# Mutating a minibinder against a polyhydroxyalkanoic acid system protein

How does a small protein cover a surface that is part oily and part charged? At this site, aliphatic and aromatic side chains lie among lysines and arginines, so a binder must shield the nonpolar groups while leaving the charges access to water or a partner. The target is a polyhydroxyalkanoic acid system protein from Bdellovibrionota, possibly a single domain of it, and the binder has 91 residues.

Target: MPAYSRRVEVPGKSSEELYQVVSSDIDRMLAKSSIGNFKIDRDPVRKEVRVSSSMFSATLLCQNGVLSLDGKLSLLAAPFRSKIDEGIDRWLQRHFQGIKKA

Starting binder: SEEEYRSLKLIIEAIIRVVKEEPNLPEDVRREVVSRLERVKRMVERGEDIEEIIRAIIEAVFKFLDNVPPTPDGDPPIFKILLAFAAHGNQ

Co-folded model of the target and the binder:
Amino acid sequence: MPAYSRRVEVPGKSSEELYQVVSSDIDRMLAKSSIGNFKIDRDPVRKEVRVSSSMFSATLLCQNGVLSLDGKLSLLAAPFRSKIDEGIDRWLQRHFQGIKKA
Amino acid sequence: SEEEYRSLKLIIEAIIRVVKEEPNLPEDVRREVVSRLERVKRMVERGEDIEEIIRAIIEAVFKFLDNVPPTPDGDPPIFKILLAFAAHGNQ
Repeated sequence: MPAYSRRVEVPGKSSEELYQVVSSDIDRMLAKSSIGNFKIDRDPVRKEVRVSSSMFSATLLCQNGVLSLDGKLSLLAAPFRSKIDEGIDRWLQRHFQGIKKA
Repeated sequence: SEEEYRSLKLIIEAIIRVVKEEPNLPEDVRREVVSRLERVKRMVERGEDIEEIIRAIIEAVFKFLDNVPPTPDGDPPIFKILLAFAAHGNQ
């Protein structure tokens, strides 16, 4: 499966603040879909969330001022890498002010 | 395999639901994308080549994604598509 990786600086946010947003929004998105066939592993000490399914897997690691995403895309999902990048950018902008401001 | 075809059919049906429920999609685009996906679903039912089925799904999804206007308060459309893909990967 092709690798996918993003590292995003989120100035002014602690690892705990990032973790709470990431963890709660995953719950919200899952509640809106009838998905019961993927696995979520949360580590609140490391501030890490792992999500896996047949189409993708991702590890989201929350550090002070930094959100790291490392994952793999299936062949069906891989053509959409650019759209995934755009979606992640919009998601981050919605939840965290000032991410794209240098 | 038969499981791959069943999984693809369920994925297509989930994508159709996403497309039909997208509030800001132009109606002519919605009709075209749904029509394409219904045709791909028939390809699955006929047991046509899986690579051609996958290519047709990808093309229809790009048509959808390229035509949904950005909305600052909504989930990105690509996330809804990825969730549809994931929902039926256990078959």

All structures and binding effects here are computed, and none is measured. Each step makes one mutation in the current lead, initially the starting binder, and compares the variant with that lead.

## V to A at position 40

Q: Does V to A at position 40 weaken or strengthen predicted binding?

A: Neither; it's steady. This helix 2 position makes no lasting contact with the target as either residue. Elsewhere, the backbones of binder G74 and G89 gain hydrogen bonds to target R94 and S54, without evident benefit. The lead keeps V40.

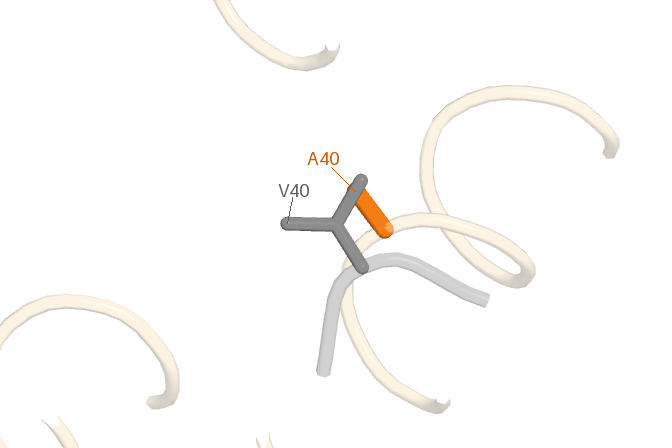
V to A at position 40, with no target residue near enough to draw; close-ups show the old side chain in gray, the new one in orange and target residues in blue. In every panel, a dashed line is a polar contact in that particular model; the text counts only contacts that most of the models share.

## I to L at position 78

Q: Would I to L at position 78 be predicted to mature affinity?

A: No, it erodes predicted affinity severely. I78, in helix 4, rests against target F80, K83 and I84, whereas the leucine variant cannot be placed reliably on the target. The two residues are isomers, which suggests that this spot is sensitive to where the side chain branches. I78 stays.

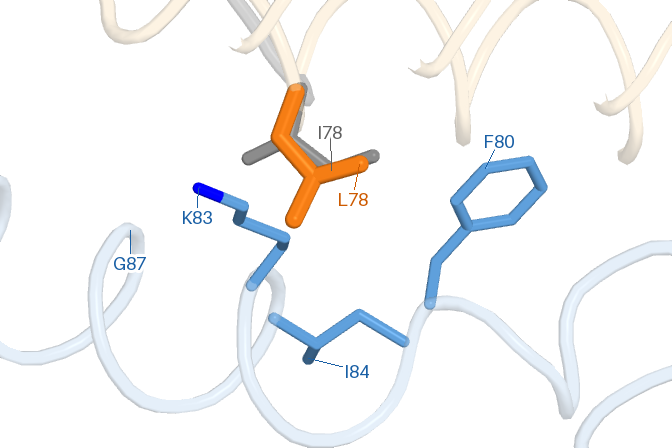
I to L at position 78, with target F80, K83, I84 and G87.

## L to V at position 83

Q: Is the variant with L to V at position 83 a stronger binder in the model?

A: No, it is predicted to bind about as well. Binder L83, in helix 4, only grazes target S33 and I35, while valine settles against I35 and F38. The closer nonpolar contact brings no clear advantage, and the lead keeps leucine.

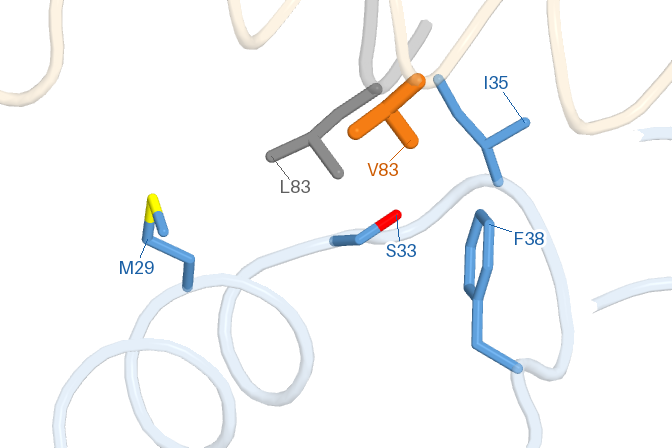
L to V at position 83, with target M29, S33, I35 and F38.

## I to V at position 58

Q: Tell me whether I to V at position 58 gains or loses predicted affinity.

A: Neither; predicted affinity is essentially unchanged. I58, in helix 3, covers target L76, P79 and F80. The shorter valine retains P79 and F80 but lets go of L76, which binder I11 now touches, perhaps compensating. The backbone of binder G74 also gains a hydrogen bond to target R94. I58 remains.

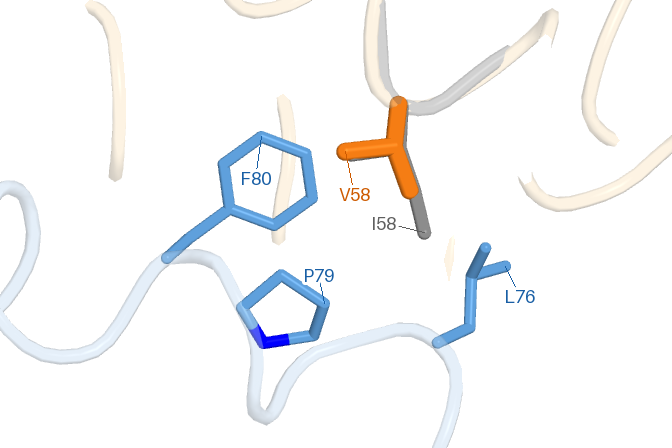
I to V at position 58, with target L76, P79 and F80.

## N to D at position 90

Q: Describe the change in predicted affinity from N to D at position 90.

A: Predicted affinity holds steady. In the binder's tail, asparagine brushes target N37, and aspartate brushes N37 and S53. Such glancing contact probably leaves the new negative charge exposed to water, where it matters little. The mutation is not kept.

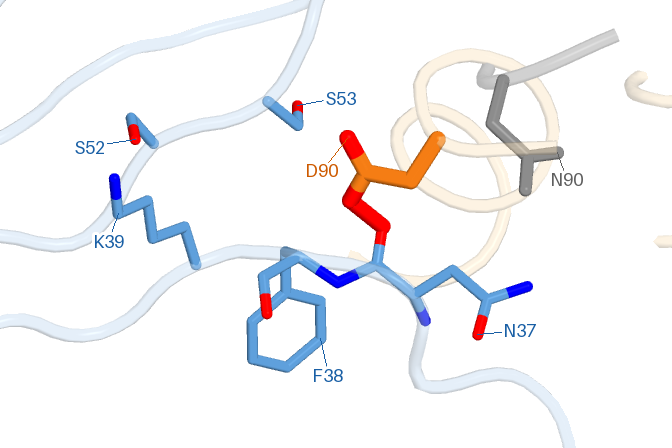
N to D at position 90, with target N37, F38, K39, S52 and S53.

## L to R at position 65

Q: Can you tell me whether predicted binding gets worse or better with L to R at position 65?

A: Much worse, most likely. L65, in helix 3, lies against target F80 and K83, and with arginine no dependable bound arrangement emerges. A long, charged side chain is plausibly a poor substitute for compact hydrocarbon between an aromatic ring and a lysine. The lead keeps L65.

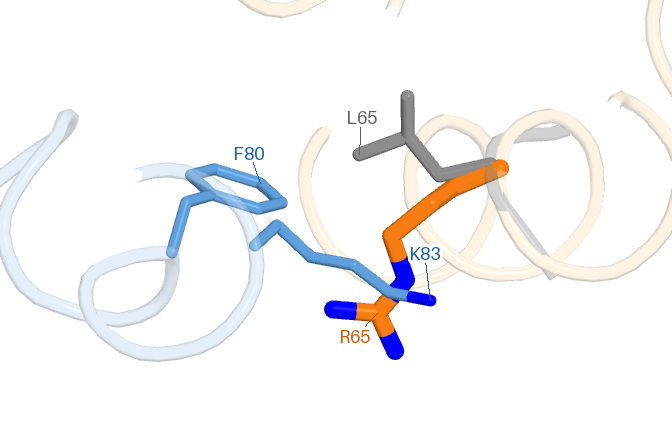
L to R at position 65, with the variant overlaid on the earlier design's pose beside target F80 and K83.

## I to R at position 54

Q: Does I to R at position 54 weaken or strengthen modelled binding?

A: It strengthens modelled binding. I54, in helix 3, hardly reaches target L76, but arginine lies against it. Arginine's long hydrocarbon stem can cover a leucine while its charged tip stays in water, which may be what helps. Binder I11 and I57 also close on L76, and binder A87 meets target F38, so the benefit may be spread across the interface. This variant becomes the current lead.

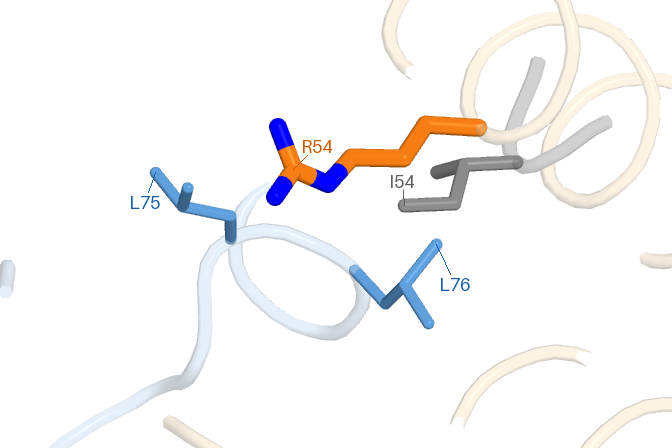
I to R at position 54, with target L75 and L76.

## G to R at position 74

Q: Would G to R at position 74 count as affinity-maturing in the model?

A: No, predicted affinity stays flat. This binder loop position only skims target R94, whether it holds glycine or arginine. The positive charges probably stay far enough apart to avoid much repulsion. G74 is retained.

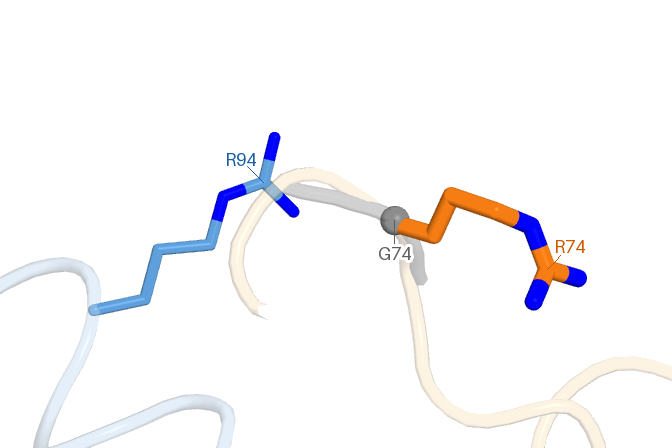
G to R at position 74, with target R94.

## L to W at position 65

Q: Is the variant with L to W at position 65 predicted to be a stronger binder?

A: No, it's predicted to be a far weaker one. Leucine's fit against target F80 and K83 gives way to a complex too uncertain to interpret. Tryptophan is largely nonpolar, so hydrophobicity alone seems insufficient here; like arginine, it may be too large. L65 stays.

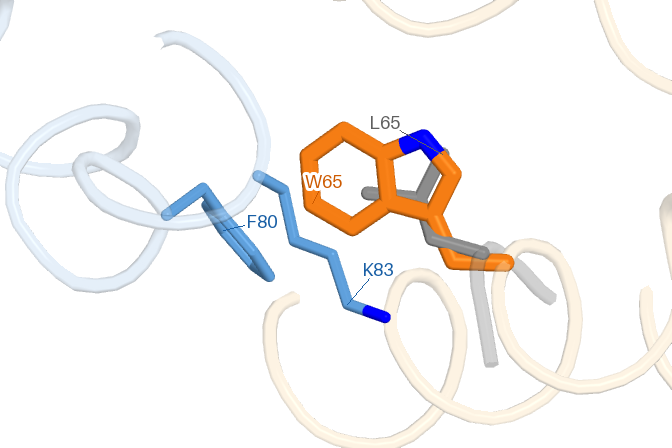
L to W at position 65, with target F80 and K83.

## F to Q at position 85

Q: Tell me whether F to Q at position 85 gains or loses computed affinity.

A: It loses a great deal of computed affinity. In the current lead, the F85 ring on helix 4 sits against target L76, A77 and F80. The glutamine variant has no convincing placement. A polar amide probably cannot replace a broad ring on this oily patch, and F85 is kept.

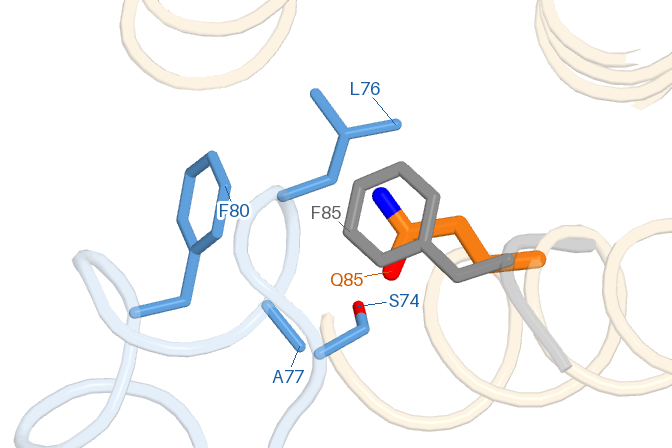
F to Q at position 85, with the variant overlaid on the earlier design's pose beside target S74, L76, A77 and F80.

## A to I at position 87

Q: Describe the change in predicted affinity from A to I at position 87.

A: Predicted affinity falls. Binder A87, in helix 4, nestles against target I35 and F38. Isoleucine keeps I35 and gains a backbone hydrogen bond to N37, but loses F38. Binder Q91 picks up packing and a hydrogen bond with target S54, while binder L83 parts from target L30. The extra bulk seems to shift the helix, giving up nonpolar packing that the new bonds do not repay. A87 stays.

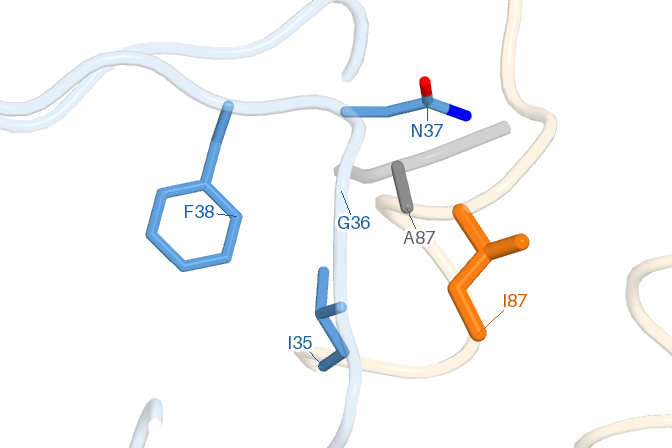
A to I at position 87, with target I35, G36, N37 and F38.

## A to V at position 84

Q: Can you tell me whether modelled binding gets worse or better with A to V at position 84?

A: Better, most likely. A84, in helix 4, scarcely meets target I35, whereas valine packs against it, and binder K80 joins in. The added methyl groups appear to fill a gap beside this hydrophobic loop residue. The variant becomes the current lead, carrying both R54 and V84.

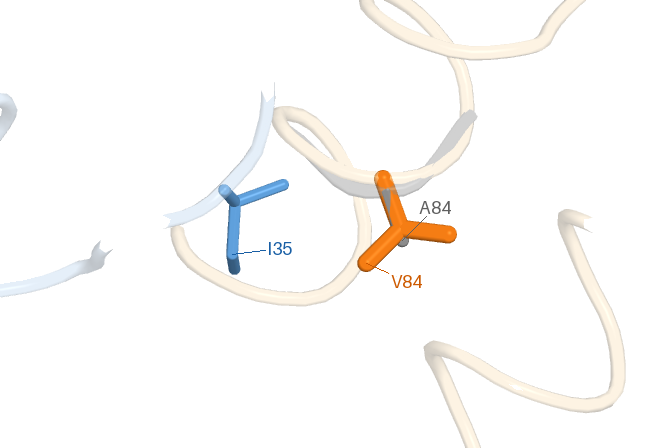
A to V at position 84, with target I35.

## F to H at position 62

Q: Does F to H at position 62 weaken or strengthen predicted binding?

A: Neither; it's steady. F62, in helix 3, spans target P79, F80 and K83, while the smaller, more polar histidine retains only F80. Binder D75 also loses touch with target M29. These contacts appear dispensable, but with no gain the lead keeps F62.

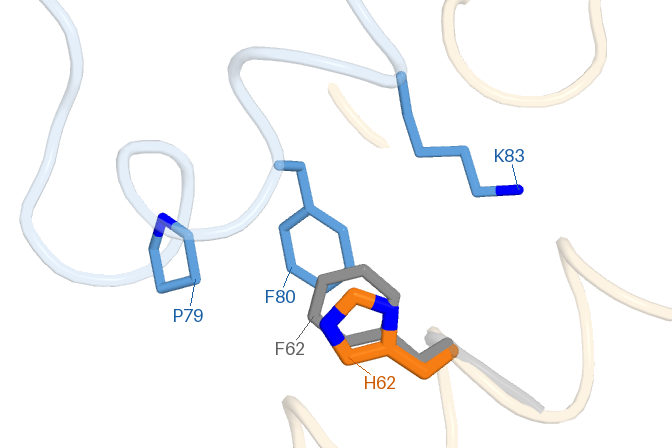
F to H at position 62, with target P79, F80 and K83.

## G to R at position 74, with V84 present

Q: Would G to R at position 74 be predicted to mature affinity in this newer lead?

A: No, predicted affinity stays flat. As before, both residues make only fleeting contact with target R94, so valine at binder position 84 seems to give this loop position no new role. Glycine remains.

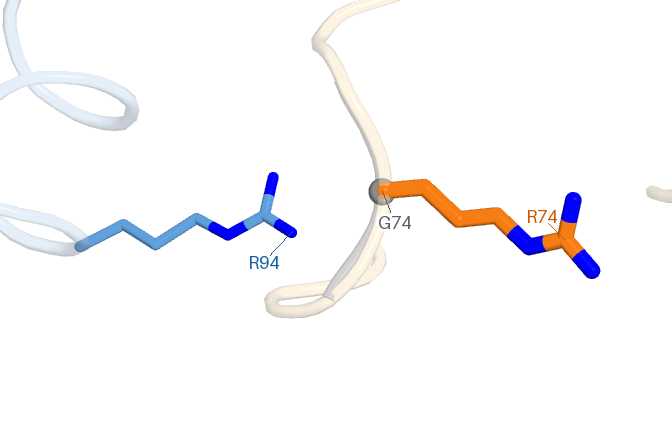
G to R at position 74 in the lead carrying V84, with target R94.

## F to R at position 62

Q: Is the variant with F to R at position 62 expected to be a stronger binder?

A: No, it is expected to bind about as well. Like histidine, arginine holds on to target F80 and gives up P79 and K83. This position seems to accept polar side chains that still reach F80, perhaps because it is partly exposed to water. F62 stays.

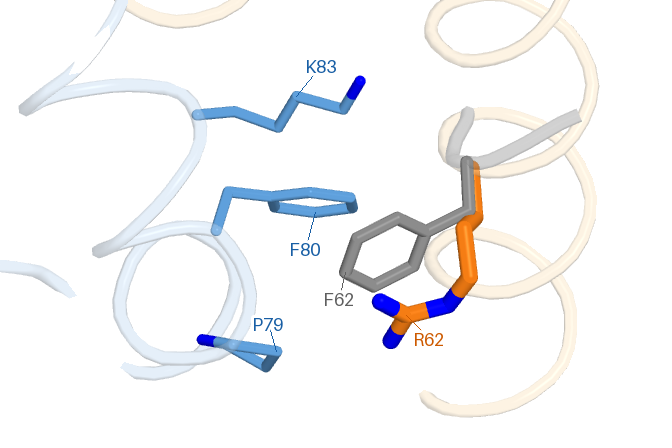
F to R at position 62, with target P79, F80 and K83.

## D to N at position 66

Q: Tell me whether D to N at position 66 gains or loses predicted affinity.

A: Neither; predicted affinity is about the same. D66, in helix 3, forms a salt bridge with target K83, and asparagine replaces it with a hydrogen bond. A neutral polar partner apparently serves this lysine about as well as a charged one. The lead retains D66.

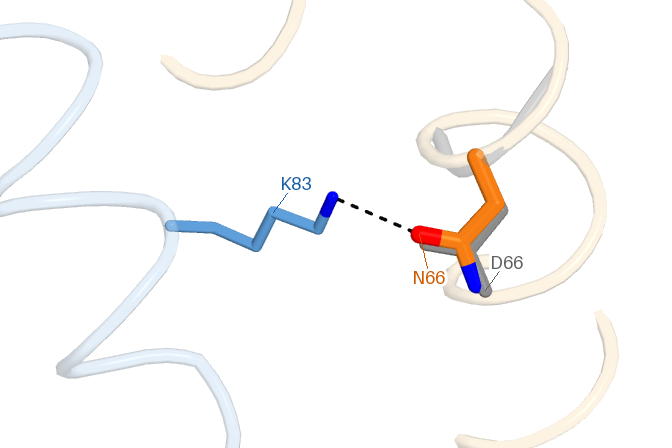
D to N at position 66, with target K83.

## L to A at position 65

Q: Describe the change in predicted affinity from L to A at position 65.

A: Predicted affinity falls sharply. Alanine still touches target K83 but no longer reaches F80, and a new hydrogen bond from binder H88 to the backbone of target I35 does not compensate. Together with arginine and tryptophan, this suggests a space that needs a nonpolar side chain of about leucine's size. L65 is kept.

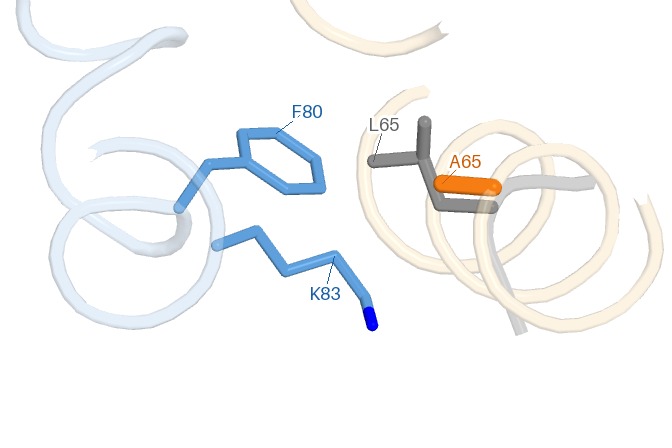
L to A at position 65, with target F80 and K83.

## G to I at position 89

Q: Can you tell me whether predicted binding gets worse or better with G to I at position 89?

A: Much worse, most likely. G89, in the binder's tail, makes faint contact with target M55. Isoleucine instead leans on target S74, while binder K80 loses target I35 and binder Q91 loses target L75. The tail may need glycine's small size or backbone freedom to lie properly. G89 stays.

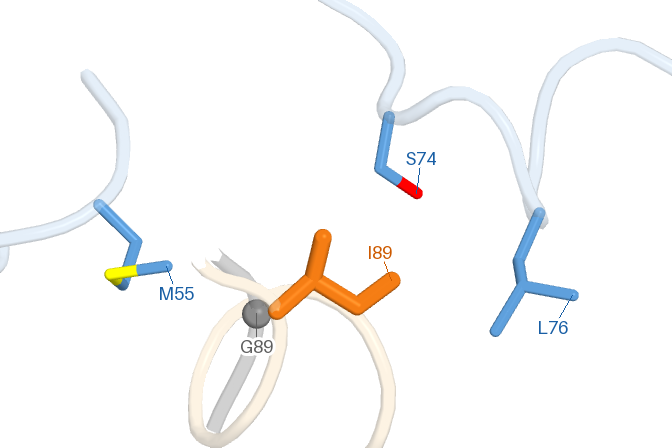
G to I at position 89, with target M55, S74 and L76.

## The resulting design

The best design carries I to R at position 54 and A to V at position 84. It is predicted to bind far better than the starting binder, and its interface is modelled with confidence.

Final binder: SEEEYRSLKLIIEAIIRVVKEEPNLPEDVRREVVSRLERVKRMVERGEDIEEIRRAIIEAVFKFLDNVPPTPDGDPPIFKILLVFAAHGNQ

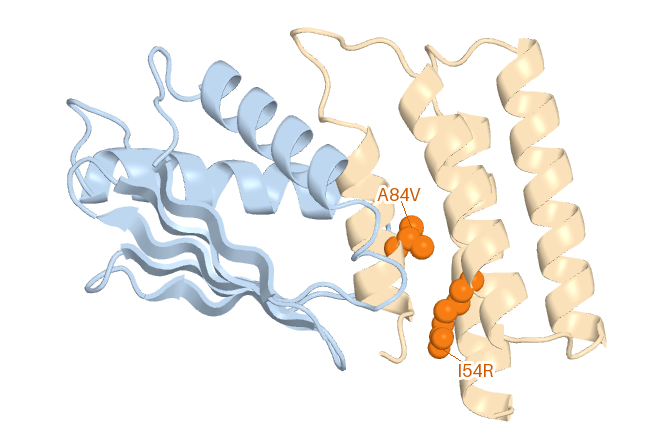
The whole final complex, with the target in pale blue, the binder in pale orange and the side chains that differ from the start as orange spheres.

## What this target wants

The predictions favor closely fitted nonpolar side chains around target F80: on the binder, leucine at 65, isoleucine at 78 and phenylalanine at 85. Binder F79 also covers target M29, G87, I88 and W91, although its importance is untested.

They also favor firmer contact where the binder only just reaches a hydrophobic residue, with long arginine at 54 against target L76 and compact valine at 84 against target I35. Extra bulk does not help everywhere, and binder positions 87 and 89 are best left small.

Binder position 62 tolerates histidine or arginine, 58 and 83 tolerate valine, and 66 can meet target K83 with an acid or an amide. The mutations tried at 40, 74 and 90 make little difference. For predicted affinity, avoid resizing L65, changing the branching of I78, making F85 polar, or crowding the end of helix 4 and the tail beyond it.